The target is peptidase P60, a bacterial protein, or possibly one domain of it: MKVLPGYGPGRSPSPGRDRAMASAESVRSALYDQLDAWRGVRYRPGGLSTSGVDCSGFVYLTFRRRFGIDLPRTTRRQAGSGRYVSRRHLQPGDLVFFKTGIFTRHVGIYIESGRFLHVSTKRGVMVSNLEDSYWRKRYWKAVRIPR

The starting design is a minibinder of 94 residues: MTLFERFAAITDPAEKKRQERRADRAGDFLMRVIAAGDDEDALFRRHPDRVRRSYRHVLAMYRYMQANGLPPDDDREFMRSVRGLARRQGIPDQ

Predicted complex (target, then binder):
């Protein structure tokens, strides 16, 4: 139980671990927890561990560990794994995709307020914003994973 | 005629899109081989001709792009990874 007001120590109680994406709030909380656990982990092409991870590997691991959902390993297959979602209807947990080069696609996980969790090739695991000019210009599409 | 020269000669937008999709598929396959990590050698041994063809296709398309403007930074990092695979497996550029 969460202590109100003046917040006591510890985290807010939840109604049990929910690996299905049952609510927007539980998904946002899980994604921020994932950020805290992986902060500082560097980008590594083909990587799938805290020694280094690539964008689709991080999405794969996040969905498996936080939501109990097995996604395909590659960005291209992840882009075909769900239903199209328009930019105006993004919800926490939606996958957002970018064309960062002719050969390269990039994927992140939408959180809220334009923010998405991903692995930057230059800065590692971080949150970026869809309205930043770099990401806005490279935005490709979003999909919602079946729940 | 080289793959580079073939790419440069394309005037039909539909054919250009087809060649870009082929290069994209070749690149995706190479990244799966790299992502195999410790299993990379075994995966190369199972598909040596496909890996070689995919590398040459990607390299030719990359060079075509360079001749028409610098590729984005992400394509340079992609090509570094793919050239690393080619080096590890002894694949020449031609």
């Amino acid at each position: 139980m969460k202590v109100l007001p003046g917040y006591g120590p510890g985290r807010s109680p939840s109604p049990g671990r929910d690996r299905a994406m049952a609510s927007a709030e539980s998904v946002r909380s899980a994604l921020y927890d994932q950020l805290d656990a992986w902060r500082g982990v560097r980008y590594r092409p083909g990587g799938l561990s805290t020694s280094g991870v690539d964008c689709s590997g991080f999405v794969y691991l996040t969905f498996r560990r936080r939501f109990g959902i097995d996604l395909p390993r590659t960005t291209r297959r992840q882009a075909g794994s769900g239903r199209y979602v328009s930019r105006r209807h993004l919800q926490p947990g939606d996958l957002v995709f970018f064309k960062t080069g002719i050969f390269t696609r990039h994927v992140g996980i939408y959180i809220e307020s334009g923010r998405f969790l991903h692995v930057s090739t230059k800065r590692g695991v971080m949150v970026s914003n869809l309205e930043d000019s770099y990401w806005r210009k490279r935005y490709w599409k979003a999909v919602r994973i079946p729940r | 005629m080289t793959l580079f020269e073939r790419f440069a000669a394309i005037t039909d937008p539909a054919e250009k899109k087809r060649q870009e999709r082929r290069a994209d598929r070749a690149g995706d396959f190479l990244m799966r081989v790299i992502a195999a990590g410790d299993d990379e050698d075994a995966l190369f041994r199972r598909h040596p001709d496909r890996v070689r063809r995919s590398y040459r296709h990607v390299l030719a398309m990359y060079r075509y792009m360079q001749a028409n403007g610098l590729p984005p930074d992400d394509d340079r990092e992609f090509m570094r990874s793919v050239r690393g695979l080619a080096r590890r497996q002894g694949i020449p550029d031609q």

The site spans a helical stretch of the target around Arg76, strand residues including Lys99, Thr104 and Arg105, and a loop bearing Ile102 and Phe103. Binder residues Ala23, Val58, Met61 and Phe78 gather around Phe103, while the binder's Asp24 forms a salt bridge with Arg105.

All structures and effects here are predictions from a structural model, plausible but untested by experiment. Each mutant is made from, and compared with, the best design so far, called the incumbent.

## Mutant 1

V58F with D74E gives a predicted loss. In the incumbent, Val58 in helix 4 rests against target Phe103, and Asp74 in helix 5 hydrogen bonds to target Thr100 and touches Thr104. Both replacements are larger and may crowd the interface, but the mutant cannot be placed reliably, and neither edit can be singled out.

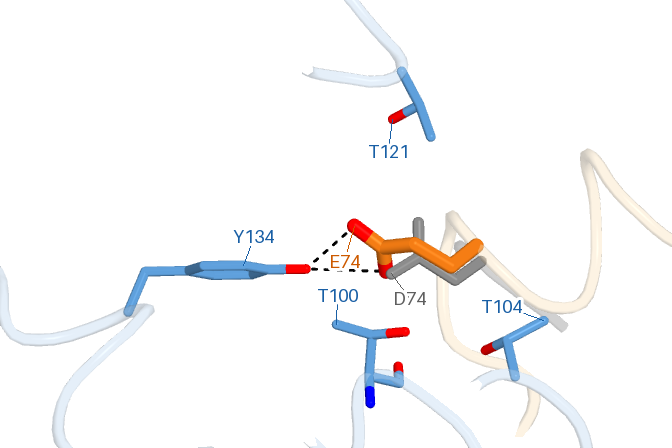
D74E near target Thr100 and Thr104, with the old side chain gray, the new one orange and target residues blue. The close-ups each come from a single predicted structure, whose polar contacts are dashed; the description keeps to bonds found in a majority of the models.

## Mutant 2

M65F and S81E leave the prediction essentially unchanged. Met65 in helix 4 lies against target Ile102, whereas Ser81 in helix 5 has no lasting partner. The mutant's position on the target is uncertain, so the tie says little about whether an aromatic ring fits at 65. The starting design stays.

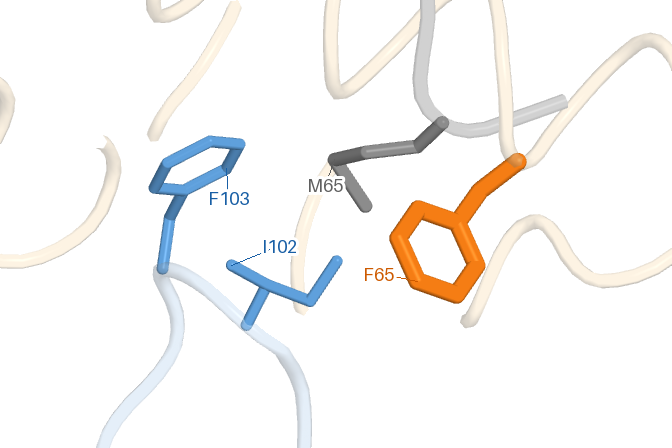
M65F beside target Ile102 and Phe103.

## Mutant 3

A23M with D74S brings neither a predicted gain nor a loss. Met23 in helix 2 meets target Phe103, as alanine does. Ser74 gives up a negative charge but hydrogen bonds to target Thr104 and the backbone of Thr100. Binder Asp28 and Arg32 also pick up target Thr74 and Arg77, respectively, yet the added contacts yield no advantage, and the edits are dropped.

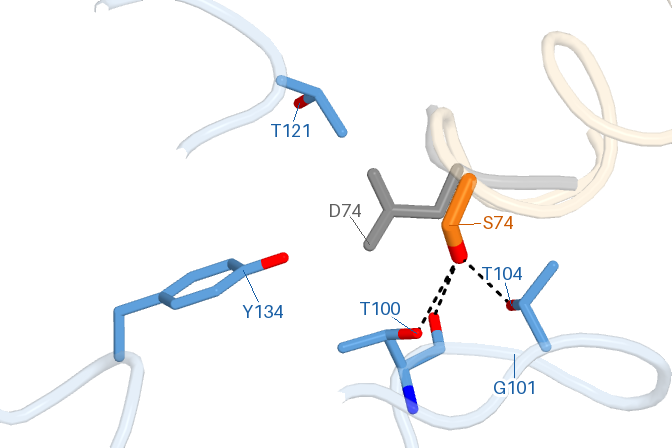
D74S among target Thr100, Gly101 and Thr104.

## Mutant 4

A35L and D75S produce a large predicted gain. Ala35 in helix 2 has no steady contact, but the longer leucine reaches target Arg77, whose side chain offers a hydrocarbon stem for packing. Ser75 in helix 5 only grazes target Phe103, abandoning the aspartate's hydrogen bonds to Thr104 and the backbone of Ile102 and Phe103.

The binder also shifts. Its Asp24 now bonds to the Phe103 backbone, its Asp28 forms a salt bridge with target Lys99, and its Asp74 trades target Thr100 for Tyr43. Giving up one set of hydrogen bonds may permit a better overall fit, although the two edits share the credit. This mutant becomes the incumbent.

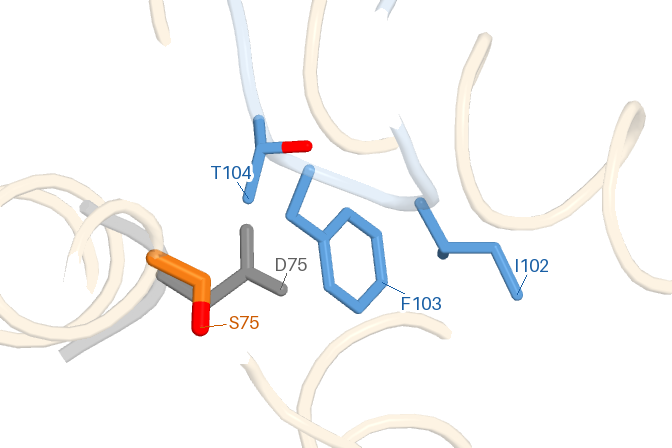
D75S near target Ile102, Phe103 and Thr104, with the old binder laid onto the new pose.

## Mutant 5

With M65L and P72F, the prediction holds level. Leu65 covers target Ile102 and Phe103 just as methionine does, suggesting that either aliphatic side chain serves. In the binder's loop, Pro72 brushes target Thr104, and the phenylalanine replacing it finds no steady partner. Neither edit is kept.

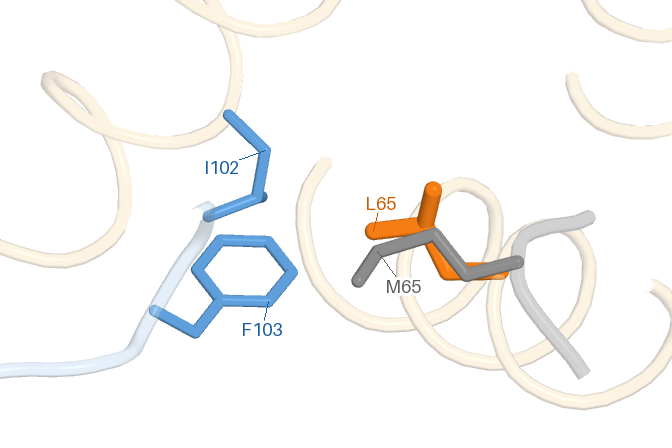
M65L against target Ile102 and Phe103.

## Mutant 6

A large predicted loss follows A23G and V58A. Both original residues press on target Phe103, and the mutant has no dependable docking position. Trimming them probably leaves the ring poorly enclosed, and glycine may also loosen helix 2.

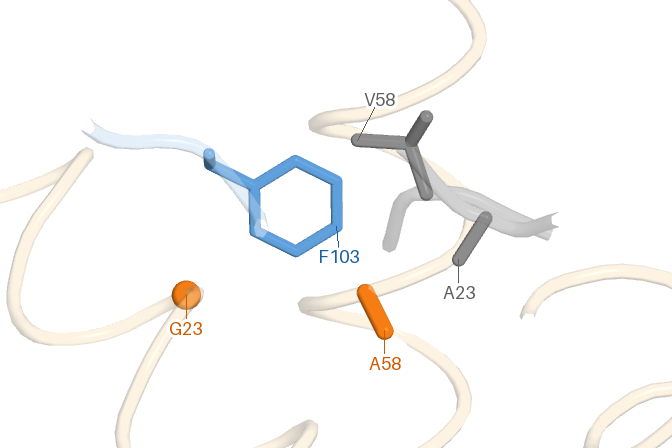
V58A and A23G around target Phe103.

## Mutant 7

E20M and S75D incur a large predicted loss. Glu20 in helix 2 lies against target Ile102, and Ser75 sits at the edge of Phe103; the mutant's arrangement is unresolved. Restoring aspartate may put a charge where the shifted binder cannot accommodate it, but the edit at 20 could equally be responsible.

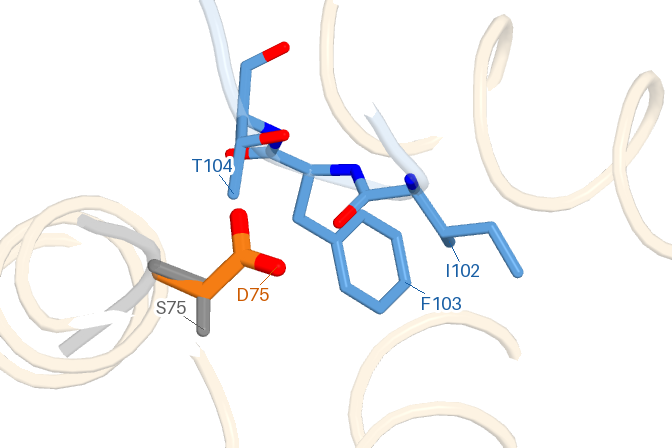
S75D near target Ile102, Phe103 and Thr104, with the mutant laid onto the earlier pose.

## Mutant 8

E77N alone causes a large predicted loss. Glu77 in helix 5 leans on target Thr74, and with asparagine the model settles on no clear pose. That modest contact hardly explains the size of the effect. Asparagine is shorter, uncharged and less favorable in helices, and any of these differences might matter.

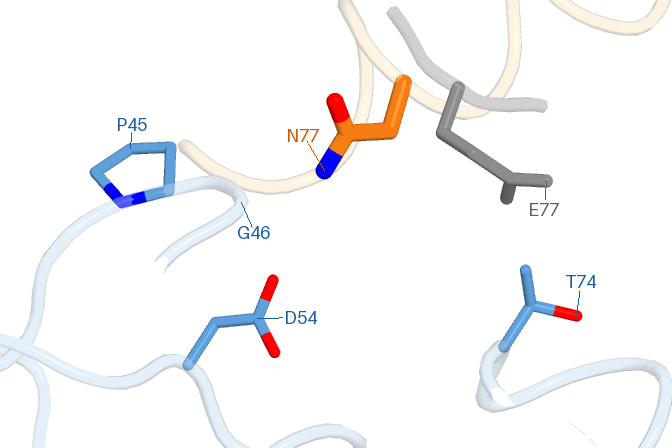
E77N near target Pro45, Gly46, Asp54 and Thr74.

## Mutant 9

L35G with F78Q leads to a large predicted loss. Leu35 covers target Arg77, while Phe78 in helix 5 touches both Arg76 and Phe103 of the target. The mutant cannot be positioned with confidence. Removing one hydrophobic side chain and making the other polar plausibly weakens both patches.

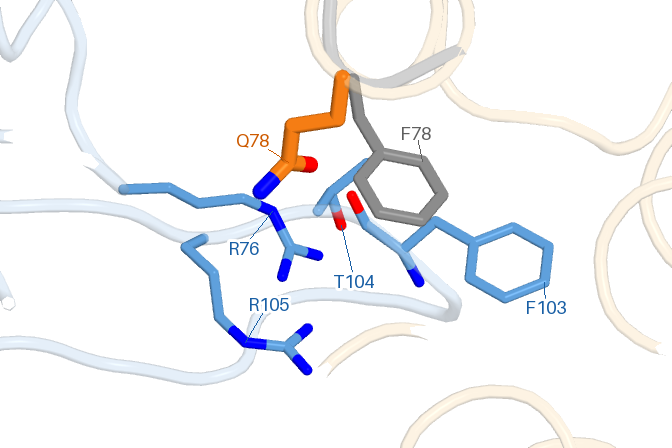
F78Q near target Arg76 and Phe103, with the mutant laid onto the earlier pose.

## Mutant 10

M61V yields a predicted gain. Both side chains reach from helix 4 to target Phe103, and the compact, less flexible valine may seat the ring more snugly. The contacts themselves do not explain the gain: binder Asp28 loses a salt bridge to target Arg76, and binder Asp74 loses its bond to target Tyr43. Val61 joins the incumbent.

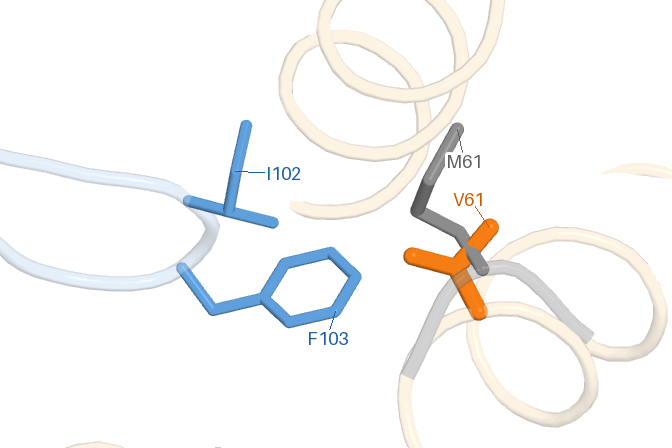
M61V beside target Ile102 and Phe103.

## Mutant 11

For E20Y and V61L, the result is a large predicted loss. Tyr20 still meets target Ile102 and Leu61 still meets Phe103, though binder Pro72 slips away from target Thr104. So small a change in contacts leaves the result unclear. Extra bulk at either position may push the surfaces out of register.

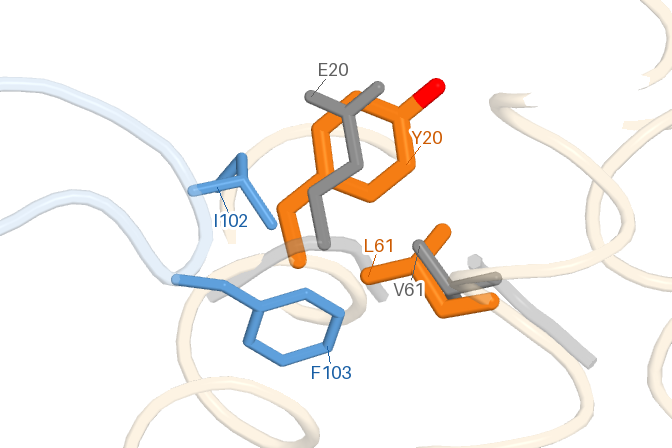
V61L and E20Y by target Ile102 and Phe103.

## Mutant 12

P72N and F78L deliver a predicted gain. Asn72 turns a simple contact with target Thr104 into a hydrogen bond, a natural match between amide and hydroxyl. Leu78 keeps target Arg76 and Phe103 as partners with less bulk.

Elsewhere, binder Asp24 and Ser75 settle against target Ile102 and Phe103, respectively, and binder Asp74 gains a backbone hydrogen bond with target Arg76. Binder Tyr62 eases away from Phe103. The pair may allow a closer approach, and both edits are carried forward.

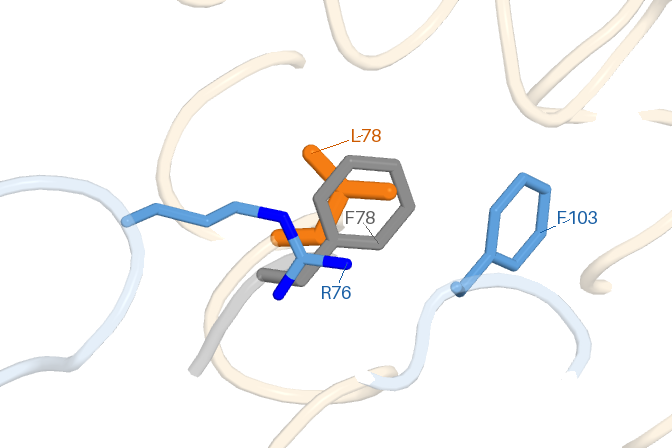
F78L beside target Arg76 and Phe103.

## Mutant 13

D41A and Q94D make no appreciable predicted difference. Position 41 in helix 3 and position 94 at the chain's end lack steady target contacts before and after, which probably accounts for the tie. The incumbent stands.

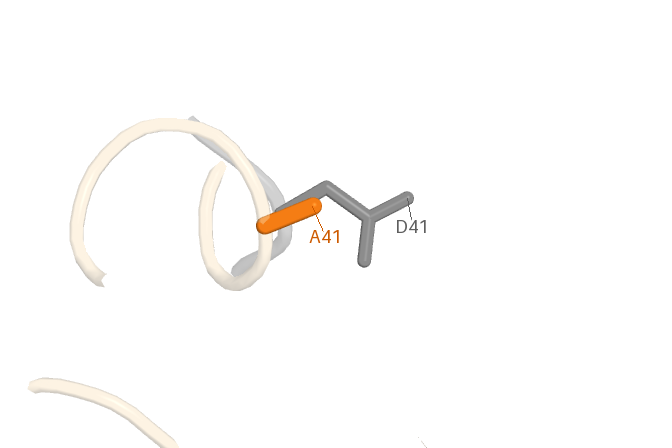
D41A, with no target residue close enough to be drawn.

## Mutant 14

A23L with E77N suffers a large predicted loss. The incumbent's Ala23 touches target Phe103 and its Glu77 touches target Thr74, while the mutant's placement is uncertain. E77N is damaging by itself in mutant 8, so it could account for this result too. Leucine at 23 cannot be judged separately.

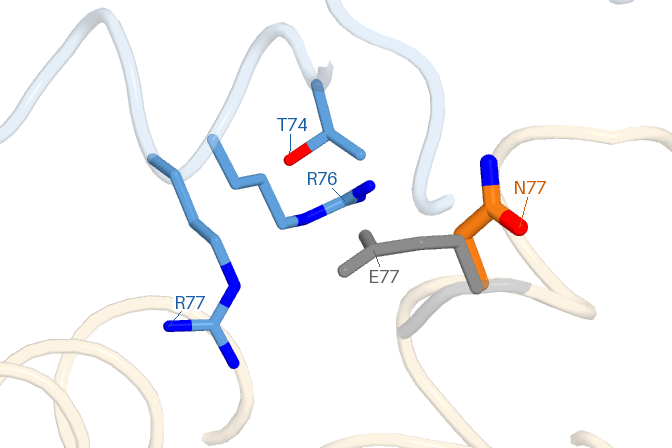
E77N near target Thr74, Arg76 and Arg77, with the mutant laid onto the earlier pose.

## Mutant 15

L78R and S81A together bring a large predicted loss. Leu78 contacts target Arg76 and Phe103, whereas Ser81 only skims target Arg77. No reliable complex emerges. Arginine at 78 is the likelier cause, since it would put a positive charge beside a target arginine in place of hydrophobic packing, but the edits are not separated.

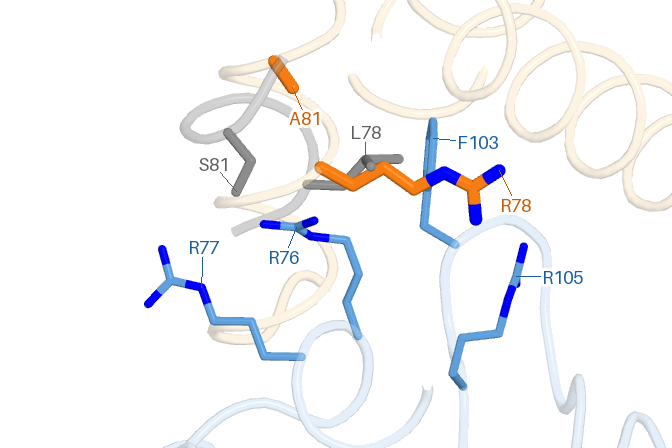
L78R and S81A near target Arg76, Arg77, Phe103 and Arg105.

## Mutant 16

The pairing of M31H and Y62W gives a large predicted loss. His31 in helix 2 retains methionine's contact with target Arg76, and Trp62 in helix 4, like tyrosine, scarcely reaches Phe103. However, binder Asp24, Leu35 and Asp74 lose their packing against target Ile102, Arg77 and Thr104, respectively. These scattered losses suggest that one or both new rings disturb how the helices sit.

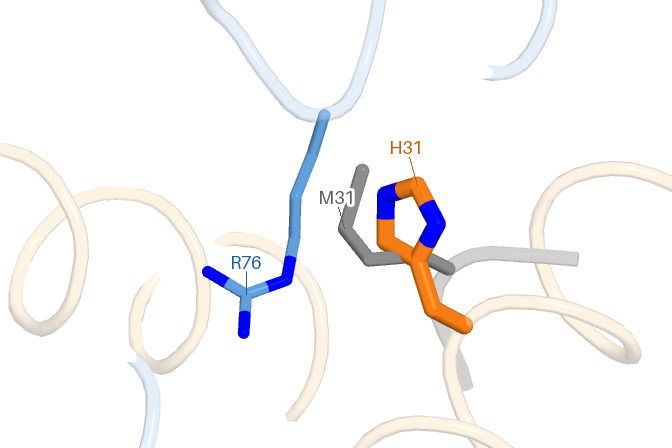
M31H against target Arg76.

## Mutant 17

D28S results in a predicted loss. From helix 2, Asp28 forms salt bridges with target Lys99 and Arg105 and rests on Trp140. Serine manages only a hydrogen bond to Arg105, and binder Asp24 also loses touch with target Ile102. A neutral hydroxyl appears to be a poor substitute for a carboxylate between two positive groups.

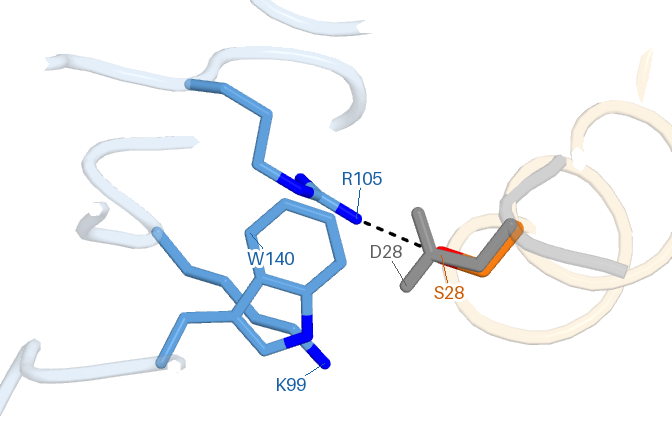
D28S beside target Lys99, Arg105 and Trp140.

## Mutant 18

D24R with D28E ends in a large predicted loss. Both aspartates pair with target Lys99 and Arg105, and Asp24 also bonds to the Phe103 backbone. The mutant has no trustworthy pose. Arginine at 24 would face like charges, making repulsion a likely explanation, although the longer glutamate at 28 may contribute.

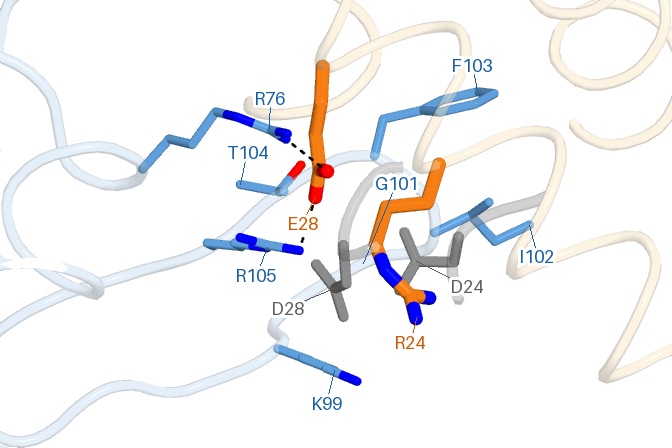
D24R and D28E near target Lys99, Phe103 and Arg105.

## What the target wants

The best design is mutant 12, which carries A35L, M61V, P72N, D75S and F78L: MTLFERFAAITDPAEKKRQERRADRAGDFLMRVILAGDDEDALFRRHPDRVRRSYRHVLAVYRYMQANGLPNDDSRELMRSVRGLARRQGIPDQ

It shows a large predicted gain over the start, and its interface is modelled with confidence.

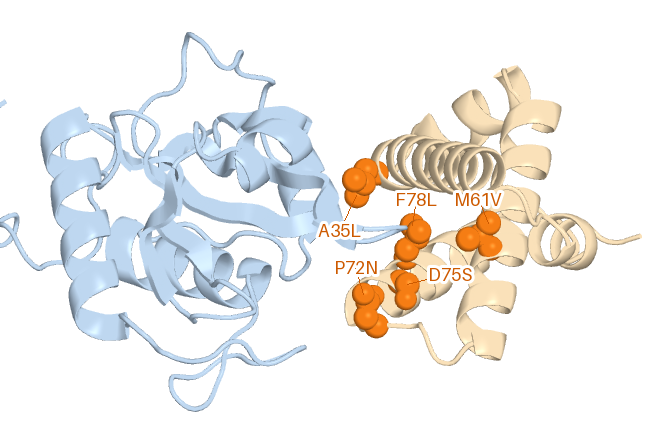
The final complex, with the target pale blue, the binder pale orange and side chains that differ from the start as orange spheres.

The predictions favor a close hydrophobic enclosure for target Phe103, built from binder Ala23, Val58, Val61, Met65 and Leu78, with a small serine alongside at 75. Valine is preferred to methionine at 61, while 65 appears to accept leucine too. Binder Met31 and Leu35 extend the nonpolar surface over target Arg76 and Arg77.

Around this core, the predictions favor aspartates at binder positions 24 and 28, facing target Lys99 and Arg105. They also favor glutamate over asparagine at 77, against target Thr74. Binder Asn72 supplies a hydrogen bond to target Thr104, while binder Asp73 and Asp74 bond to the target backbone at Gly46 and Arg105.

The changes to avoid are removing the charge at 28 and placing asparagine at 77. Paired edits also argue, less directly, against positive charge at 24 or 78, a polar residue at 78, glycine at 23 or 35, shrinking Val58, and added bulk at 20, 61 or 62.